# Side chains at the interface of an AbiQ minibinder

The starting design is a 73-residue helical minibinder that rests two of its helices against a helical patch of the Clostridium protein AbiQ, while its N-terminal loop runs alongside a target loop.

Target sequence: MIRLDKNPKHLTQSFYDTYKHCNEILSKEKRQYCIALFIIDDIKFAIPFRTHIKHKYCYIFKNSPRSDNSGLDFTKAVVITDDKFVGGDTIIDSKEYSEFINKQAVIANQFEKFINNYKKWTSDPRYYRAEKTIAFSSLQYFHKELGLNN

Starting binder: NSDWIPPSPAEQRAIRRLRRLGKAGMRAKLREILKRYPPGSFMAEYVRSLIRRLDAGDPEVAQDLNEFLEDMQ

This is the structural model for those sequences.
């Protein structure tokens, strides 16, 4: 079951303090990332809005004025284990917001497919070519929450 | 590699510069990068796999190394 929250949000300082040693999690004392919340099988994910995404595991906005390949980076998703980690609503570009709202079901379906593939990659040595994606992904810190053994 | 966006002209020039270093030069860069990560981390294992692929003659390692270097910036 997939459930969406319509408004982009930000993660709290408590989240960044808790995960400060996780190099692959997008976290900077200098800026907050806007995120989209998705719930898949009772697991809450926060997916960051990014510019200059250089891989296919994302949803790219057609109508973004910011840069080429601006969108939601699925590889940098994090699992929200405590509601205190999610802060209030945030403002994103109006064209990106309009597209995000209109395409939420498409985005959720693509993200669910990515999560399913990620689990397969981590569980099966036949997928060794996914090791780059895993190595760069913030999801490496949430394997326990995803039900994975590594 | 099919999962990543093809390199731009500027990236292609950077990849050619890495290839001109040869195996030894690229291995040295990969070993420098490896020092930045805890042993046993997923990133450390990825870098070790790049070194093995380089030594095996995989032509795509230069592109993967370039993407890594750009990501570090």
């Amino acid at each position: 079951m997939i459930r969406l929250d319509k408004n982009p949000k930000h993660l709290t300082q408590s989240f960044y303090d808790t995960y400060k040693h996780c190099n692959e999690i997008l976290s900077k004392e200098k800026r907050q990332y806007c995120i989209a919340l998705f719930i898949i099988d009772d697991i809450k994910f926060a997916i960051p809005f990014r510019t200059h995404i250089k891989h296919k595991y994302c949803y790219i906005f057609k109508n973004s004025p910011r840069s080429d390949n601006s969108g939601l980076d699925f590889t940098k998703a994090v699992v929200i284990t405590d509601d205190k980690f999610v802060g209030g609503d945030t403002i994103i570009d109006s064209k990106e917001y309009s597209e995000f709202i209109n395409k939420q079901a498409v985005i959720a379906n693509q993200f669910e497919k990515f999560i399913n593939n990620y689990k397969k990659w981590t569980s099966d040595p036949r997928y060794y070519r996914a090791e780059k994606t895993i190595a760069f992904s913030s999801l490496q810190y949430f394997h326990k929450e995803l039900g994975l053994n590594n | 590699n099919s999962d990543w966006i093809p390199p731009s002209p500027a990236e292609q020039r950077a990849i050619r510069r890495l290839r001109r270093l040869g195996k030894a030069g690229m291995r040295a860069k990969l070993r420098e990068i490896l020092k930045r990560y805890p042993p046993g981390s997923f990133m450390a294992e990825y870098v070790r796999s790049l070194i093995r692929r380089l030594d095996a003659g995989d032509p795509e390692v230069a592109q993967d190394l370039n993407e890594f270097l750009e990501d570090m910036q």

On binder helix 3, Phe42, Met43 and Tyr46 cover target residues between Glu131 and His143. Helix 4 leans against target Phe136 and pairs acidic side chains with target Lys132 and Lys54. In the binder's N-terminal loop, Asp3 and Ile5 form backbone hydrogen bonds with target Lys56 and Lys54, respectively.

All structures and outcomes here are model predictions rather than experimental results. Each step makes one swap in the parent, the best design so far.

## Step 1: F68V

F68V, in binder helix 4, gives a predicted gain. Valine keeps the contact that phenylalanine makes with target Phe136, and binder Trp4 now reaches that ring too. The gain may come from this rearranged packing more than from valine itself. The variant becomes the parent.

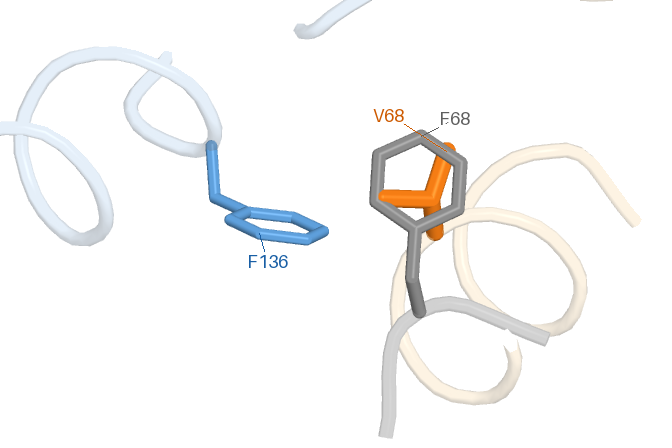
F68V beside target Phe136, with the old side chain gray, the new one orange and target residues blue. The close-ups each come from a single predicted structure, whose polar contacts are dashed; the text counts only contacts that most of the models share.

## Step 2: I5F

With I5F in the N-terminal loop, predicted affinity falls sharply. Binder Ile5 lies against target Lys54 and hydrogen-bonds to its backbone. The variant cannot be placed reliably on the target, so there are no new contacts to explain the loss. The parent keeps isoleucine.

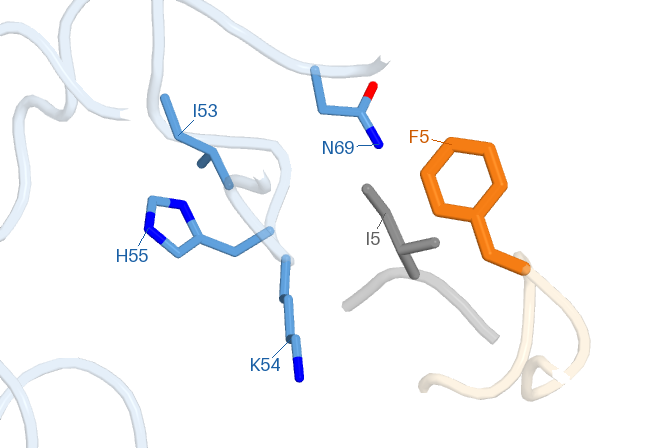
I5F laid onto the parent's pose, with target Ile53, Lys54, His55 and Asn69.

## Step 3: D3V

D3V is predicted to be harmful. Binder Asp3 hydrogen-bonds to target Tyr57 and the backbone of Lys56, whereas valine only grazes target His55 and Lys56. Binder Glu11 gains packing against target Lys54, but binder Trp4 loses its hold on target His55, Lys132 and Phe136. Aspartate, which seems to help position the loop, stays.

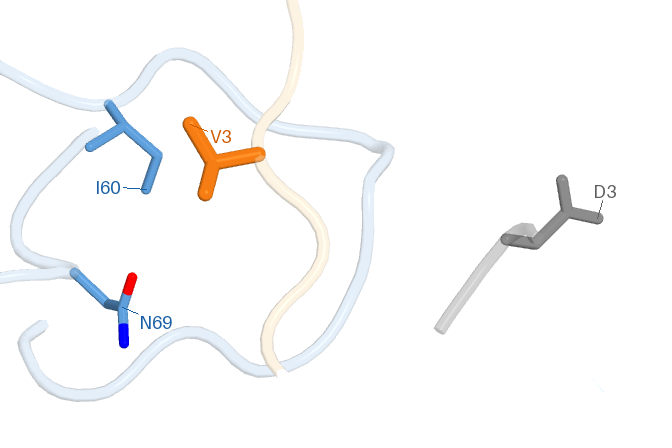
D3V with the old binder laid onto the new pose, showing target Ile60 and Asn69.

## Step 4: S2W

The S2W variant is expected to be a much weaker binder. Ser2, near the binder's N-terminus, only brushes target Lys56, and with tryptophan no dependable binding mode emerges. The bulky ring may disturb the neighboring loop contacts, though that is conjecture. Serine is retained.

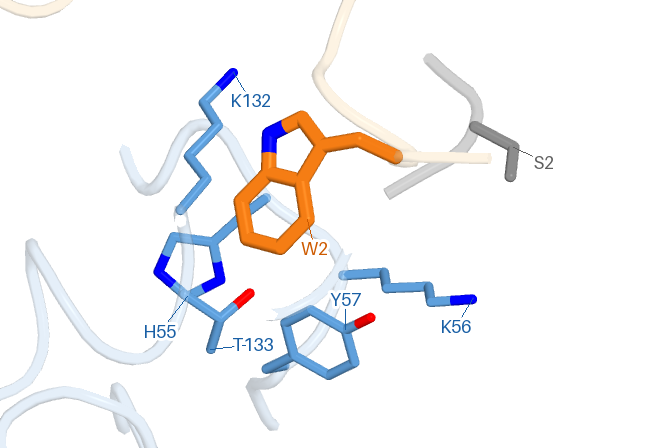
S2W with target His55, Lys56, Tyr57, Lys132 and Thr133.

## Step 5: V68Y

Predicted affinity rises with V68Y. Tyrosine, like valine, contacts target Phe136, and the differences lie elsewhere. Binder Asp71 gains a salt bridge to target Arg50, while binder Ser49 loses its hydrogen bond to target Glu131 and binder Glu70 its salt bridge to target Lys54. Helix 4 may settle more favorably despite these losses. Tyr68 is carried forward.

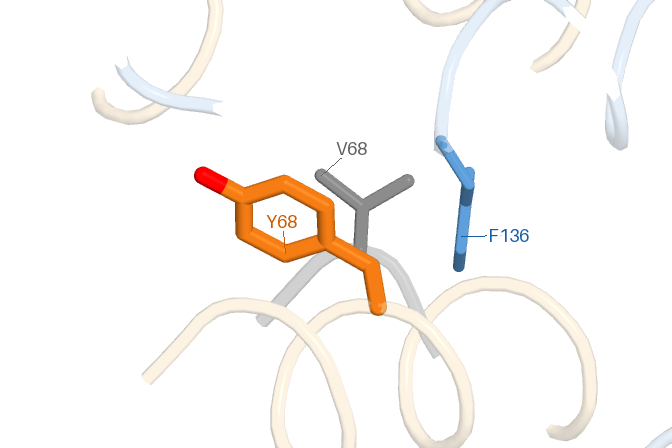
V68Y next to target Phe136.

## Step 6: F42P

F42P, in binder helix 3, brings a large predicted loss. Phenylalanine lies against target Ile134, Ala135, Gln140 and His143. Proline keeps all but His143, and binder Ser49 regains its bond to target Glu131. Proline offers less nonpolar surface and lacks a backbone NH, so it probably covers the patch poorly and may distort the helix. Phe42 stays.

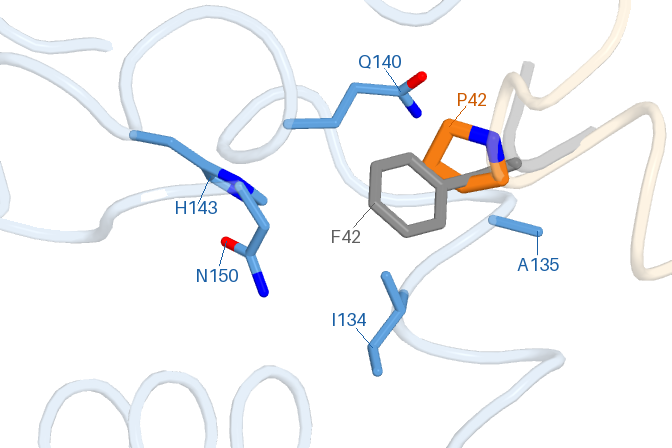
F42P among target Ile134, Ala135, Gln140, His143 and Asn150.

## Step 7: I5F

On the current parent, I5F is predicted to be beneficial. Phenylalanine preserves isoleucine's packing and backbone bond with target Lys54 and extends to target Ile53, His55, Lys56 and Asn69, plausibly burying more of that loop. This parent differs from that of step 2 only at binder position 68, so a residue distant in sequence can reverse a swap's outcome. Phe5 joins the parent.

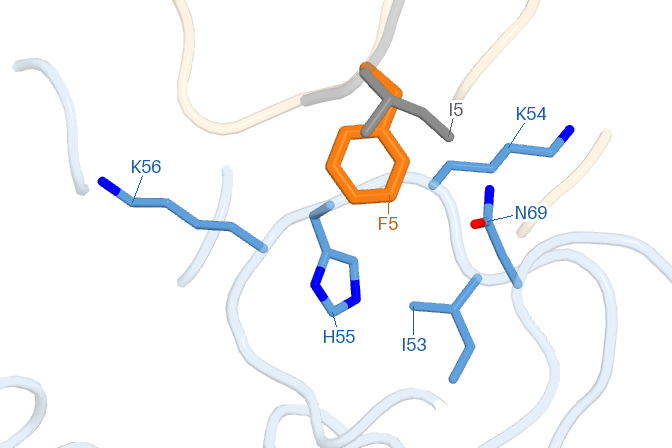
I5F with target Ile53, Lys54, His55, Lys56 and Asn69.

## Step 8: R36Y

R36Y, in binder helix 2, is predicted to be strongly deleterious. Arginine makes only glancing contact with target Asn23, yet the tyrosine variant has no trustworthy placement. The contacts do not explain so large an effect, and the parent keeps Arg36.

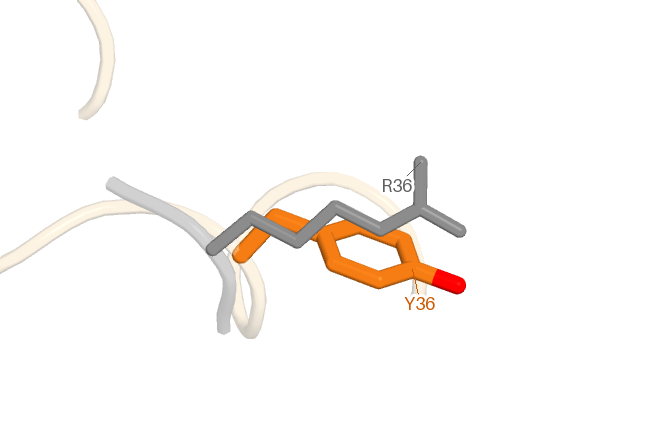
R36Y, with no target residue close enough to be drawn.

## Step 9: Y46E

Y46E makes predicted affinity fall steeply. Tyr46, on binder helix 3, spans target Glu131, Lys132, Ala135 and Phe136, and the variant cannot be positioned with any certainty. Glutamate likely gives up broad ring packing while bringing a negative charge near target Glu131. Tyrosine remains.

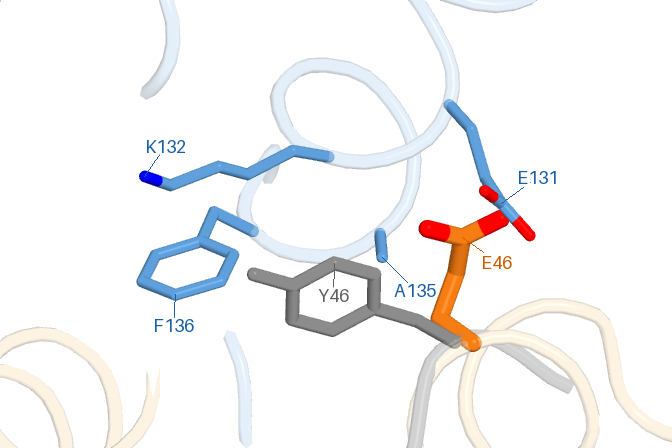
Y46E laid onto the parent's pose, with target Glu131, Lys132, Ala135 and Phe136.

## Step 10: F5V

F5V is expected to give a far weaker binder. Valine holds the backbone bond and packing with target Lys54 but gives up target Ile53, His55, Lys56 and Asn69. Binder Asp3 also loses its packing against target Lys56. Valine appears too short to cover this loop, so Phe5 is kept.

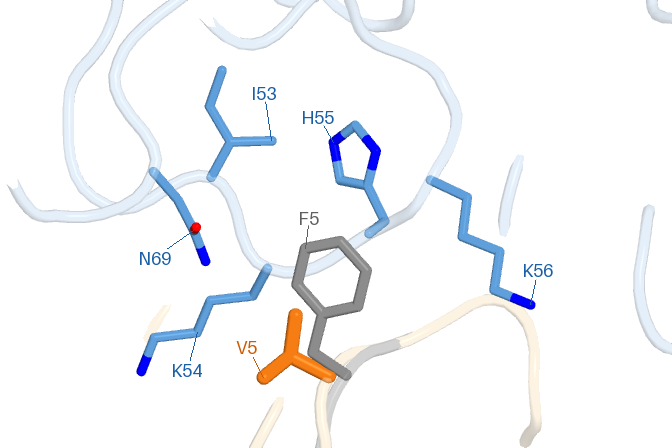
F5V beside target Ile53, Lys54, His55, Lys56 and Asn69.

## Step 11: Y37F

Y37F, in the loop after binder helix 2, is a predicted loss. Both rings rest against target Asn23, and phenylalanine also touches target Glu24, so lost packing is not the explanation. The tyrosine hydroxyl may simply suit these polar neighbors better. The parent is unchanged.

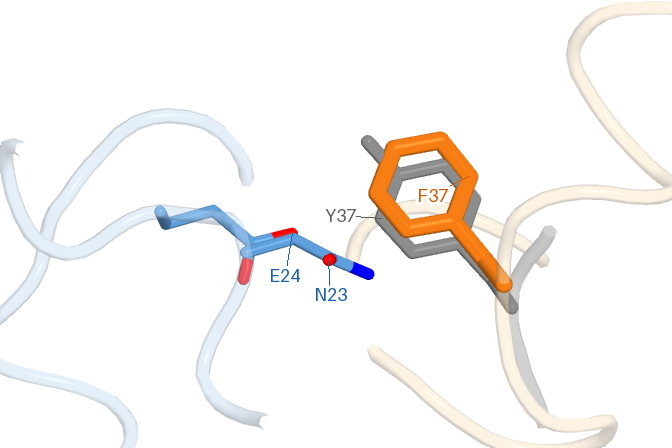
Y37F near target Asn23 and Glu24.

## Step 12: Y46I

Y46I is predicted to be very harmful. Where tyrosine covers target Glu131, Lys132, Ala135 and Phe136, isoleucine leaves the binder without a reliable position. Since a charged and a nonpolar replacement both fare badly, the site probably needs the reach and flat face of the ring. Binder Tyr46 stays.

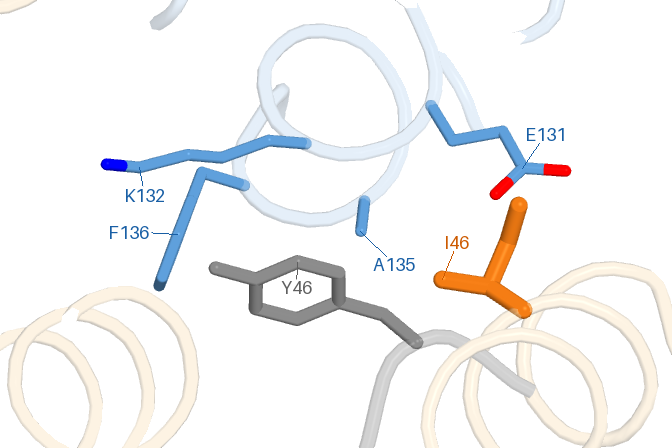
Y46I with target Glu131, Lys132, Ala135 and Phe136.

## Step 13: E67D

E67D, in binder helix 4, is expected to make a stronger binder. Aspartate retains glutamate's salt bridge to target Lys132 and adds packing against that lysine and target Phe136. Binder Ser49 also recovers its hydrogen bond to target Glu131. The shorter side chain may let the helix sit closer while keeping the charge pair. Asp67 is carried forward.

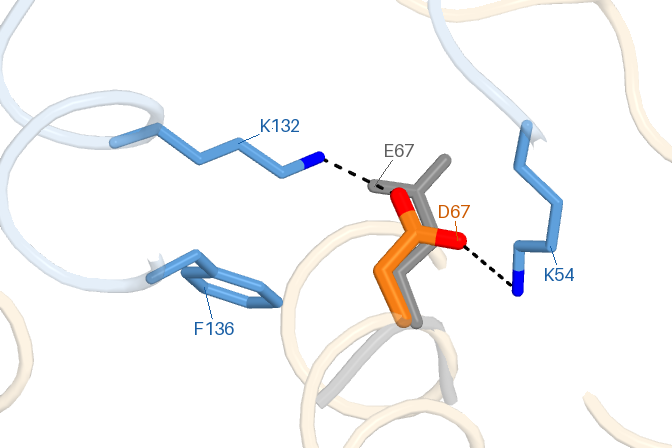
E67D with target Lys54, Lys132 and Phe136.

## Step 14: F42V

Predicted affinity falls with F42V. In this parent, binder Phe42 contacts target Ile134, Gln140, His143 and Asn150. Valine touches target Ile134, Ala135 and Gln140, and binder Met43 picks up target Glu24. Like proline, valine misses target His143, which suggests that reach across this patch matters. Phenylalanine is retained.

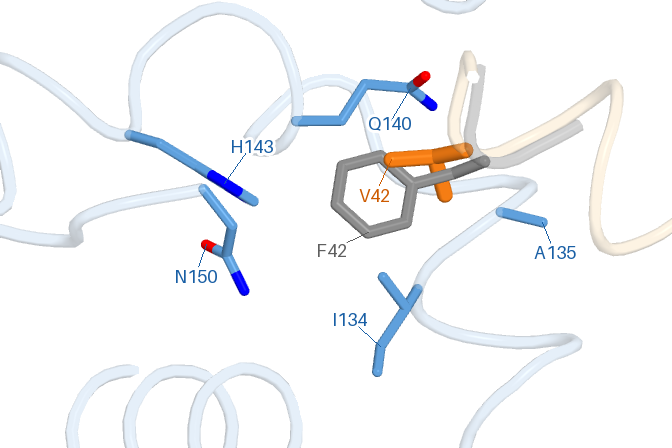
F42V among target Ile134, Ala135, Gln140, His143 and Asn150.

## Step 15: E45S

E45S, in binder helix 3, is predicted to be neutral. Glutamate and serine alike only skim target Glu131. Removing a negative charge near another might seem useful, but these side chains apparently interact too little for it to matter. The parent keeps Glu45.

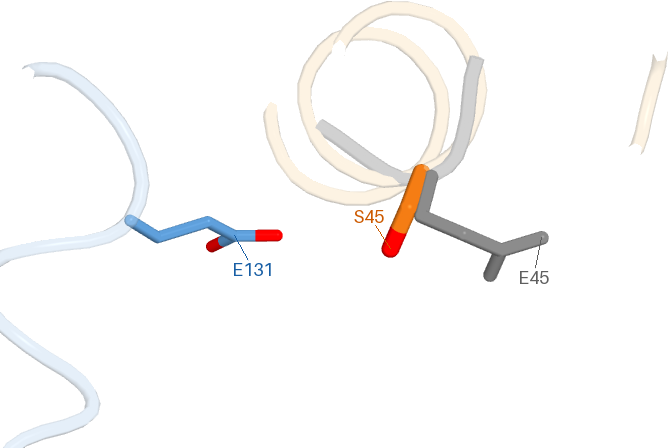
E45S beside target Glu131.

## Step 16: Y68V

Y68V produces a large predicted loss. Binder Tyr68 now has only marginal contact with target Phe136, yet returning to valine leaves the complex without a credible arrangement. The direction agrees with step 5, but direct contact does not explain the size. Tyrosine may support the shape of the binding surface, and it stays.

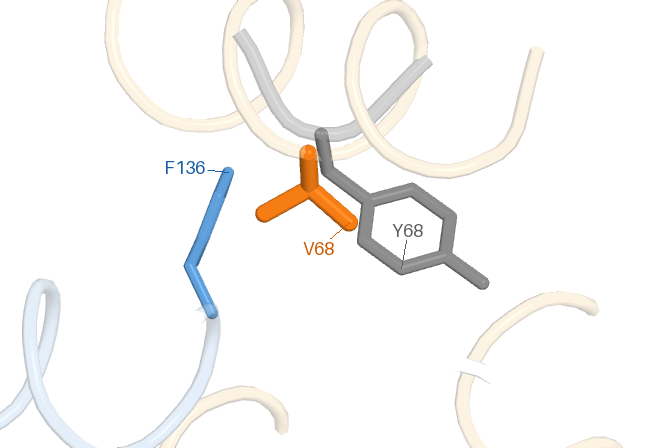
Y68V laid onto the parent's pose, with target Phe136.

## Step 17: D3W

D3W is predicted to be deleterious. Tryptophan keeps the backbone bond to target Lys56 and still lies against target Tyr57. It loses aspartate's salt bridge and packing with that lysine, along with the hydrogen bond to the tyrosine. Together with D3V, this suggests that nonpolar bulk cannot replace the carboxylate. Binder Asp3 remains.

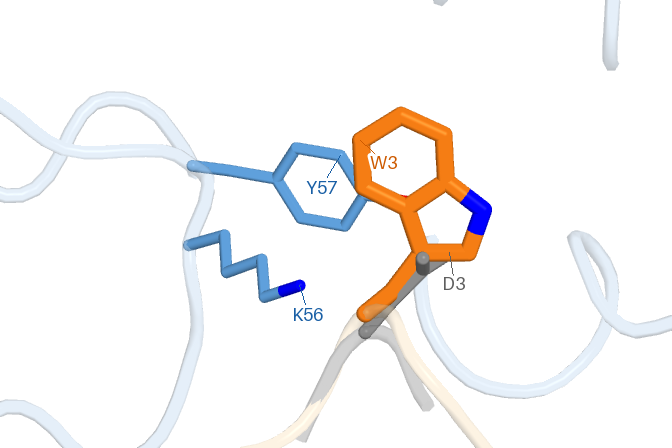
D3W with target Lys56 and Tyr57.

## Step 18: N1H

N1H leaves predicted affinity about the same. Binder Asn1 lightly touches target Arg129 and Lys132, and histidine makes no lasting contact with the target. The chain's first residue is probably mobile and contributes little. The swap is not adopted.

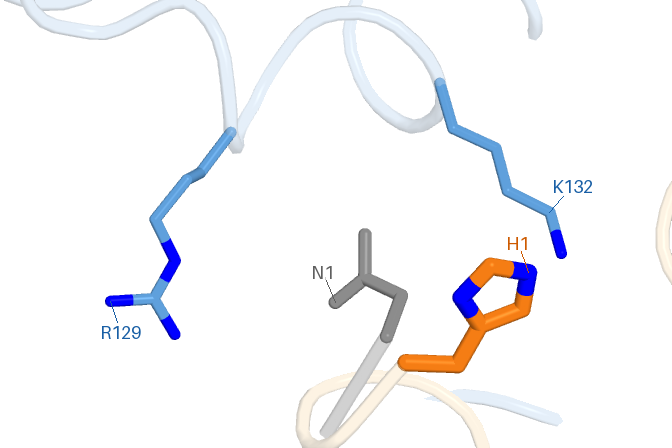
N1H with target Arg129 and Lys132.

## Step 19: D67G

With D67G, predicted affinity falls a long way. Glycine loses aspartate's salt bridge and packing with target Lys132 and scarcely reaches target Phe136. Binder Met72 also loses contact with target Glu24. Besides removing the charge pair, glycine's flexibility may loosen helix 4. Asp67 stays in the parent.

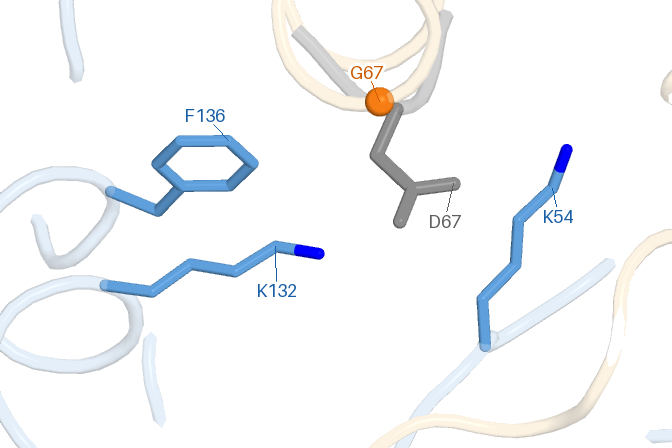
D67G with target Lys54, Lys132 and Phe136.

## The final design and what AbiQ wants

The best design is the parent established in step 13. It carries I5F+E67D+F68Y relative to the start, is expected to be a much stronger binder, and has a confidently modelled interface.

Final binder: NSDWFPPSPAEQRAIRRLRRLGKAGMRAKLREILKRYPPGSFMAEYVRSLIRRLDAGDPEVAQDLNDYLEDMQ

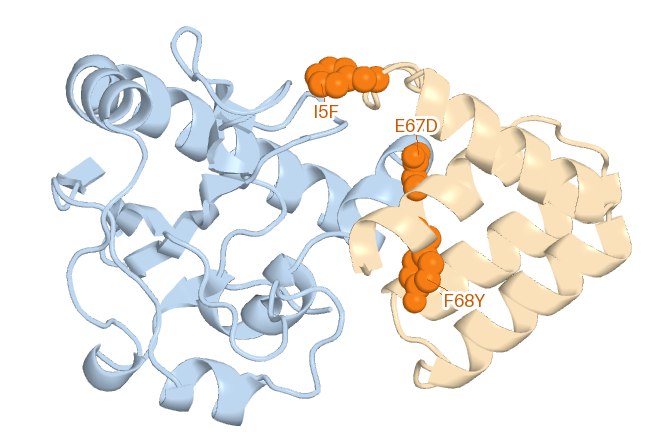
The final complex, with the target pale blue, the binder pale orange and side chains that differ from the start as orange spheres.

The predictions favor aromatic side chains on binder helix 3: Tyr46 across target Glu131, Lys132, Ala135 and Phe136, and Phe42 reaching from target Ile134 to His143. On helix 4 they favor a short acid at position 67, paired with target Lys132, and tyrosine at position 68, whose role seems indirect. Binder Glu11, Asp64, Glu70 and Asp71 also pair with basic target residues, and binder Trp4 and Met43 add packing, although no swap tests them.

Along the target loop from Ile53 to Tyr57, the predictions favor backbone pairing supported by aspartate at binder position 3 and phenylalanine at position 5, the latter when binder Tyr68 is present. They disfavor smaller side chains at binder positions 42 and 46, valine at 5, glycine at 67, nonpolar residues at 3 and loss of the hydroxyl at 37. Binder positions 1 and 45 tolerate the swaps tried, but light contact does not guarantee freedom: tryptophan at 2 and tyrosine at 36 both bring large predicted losses.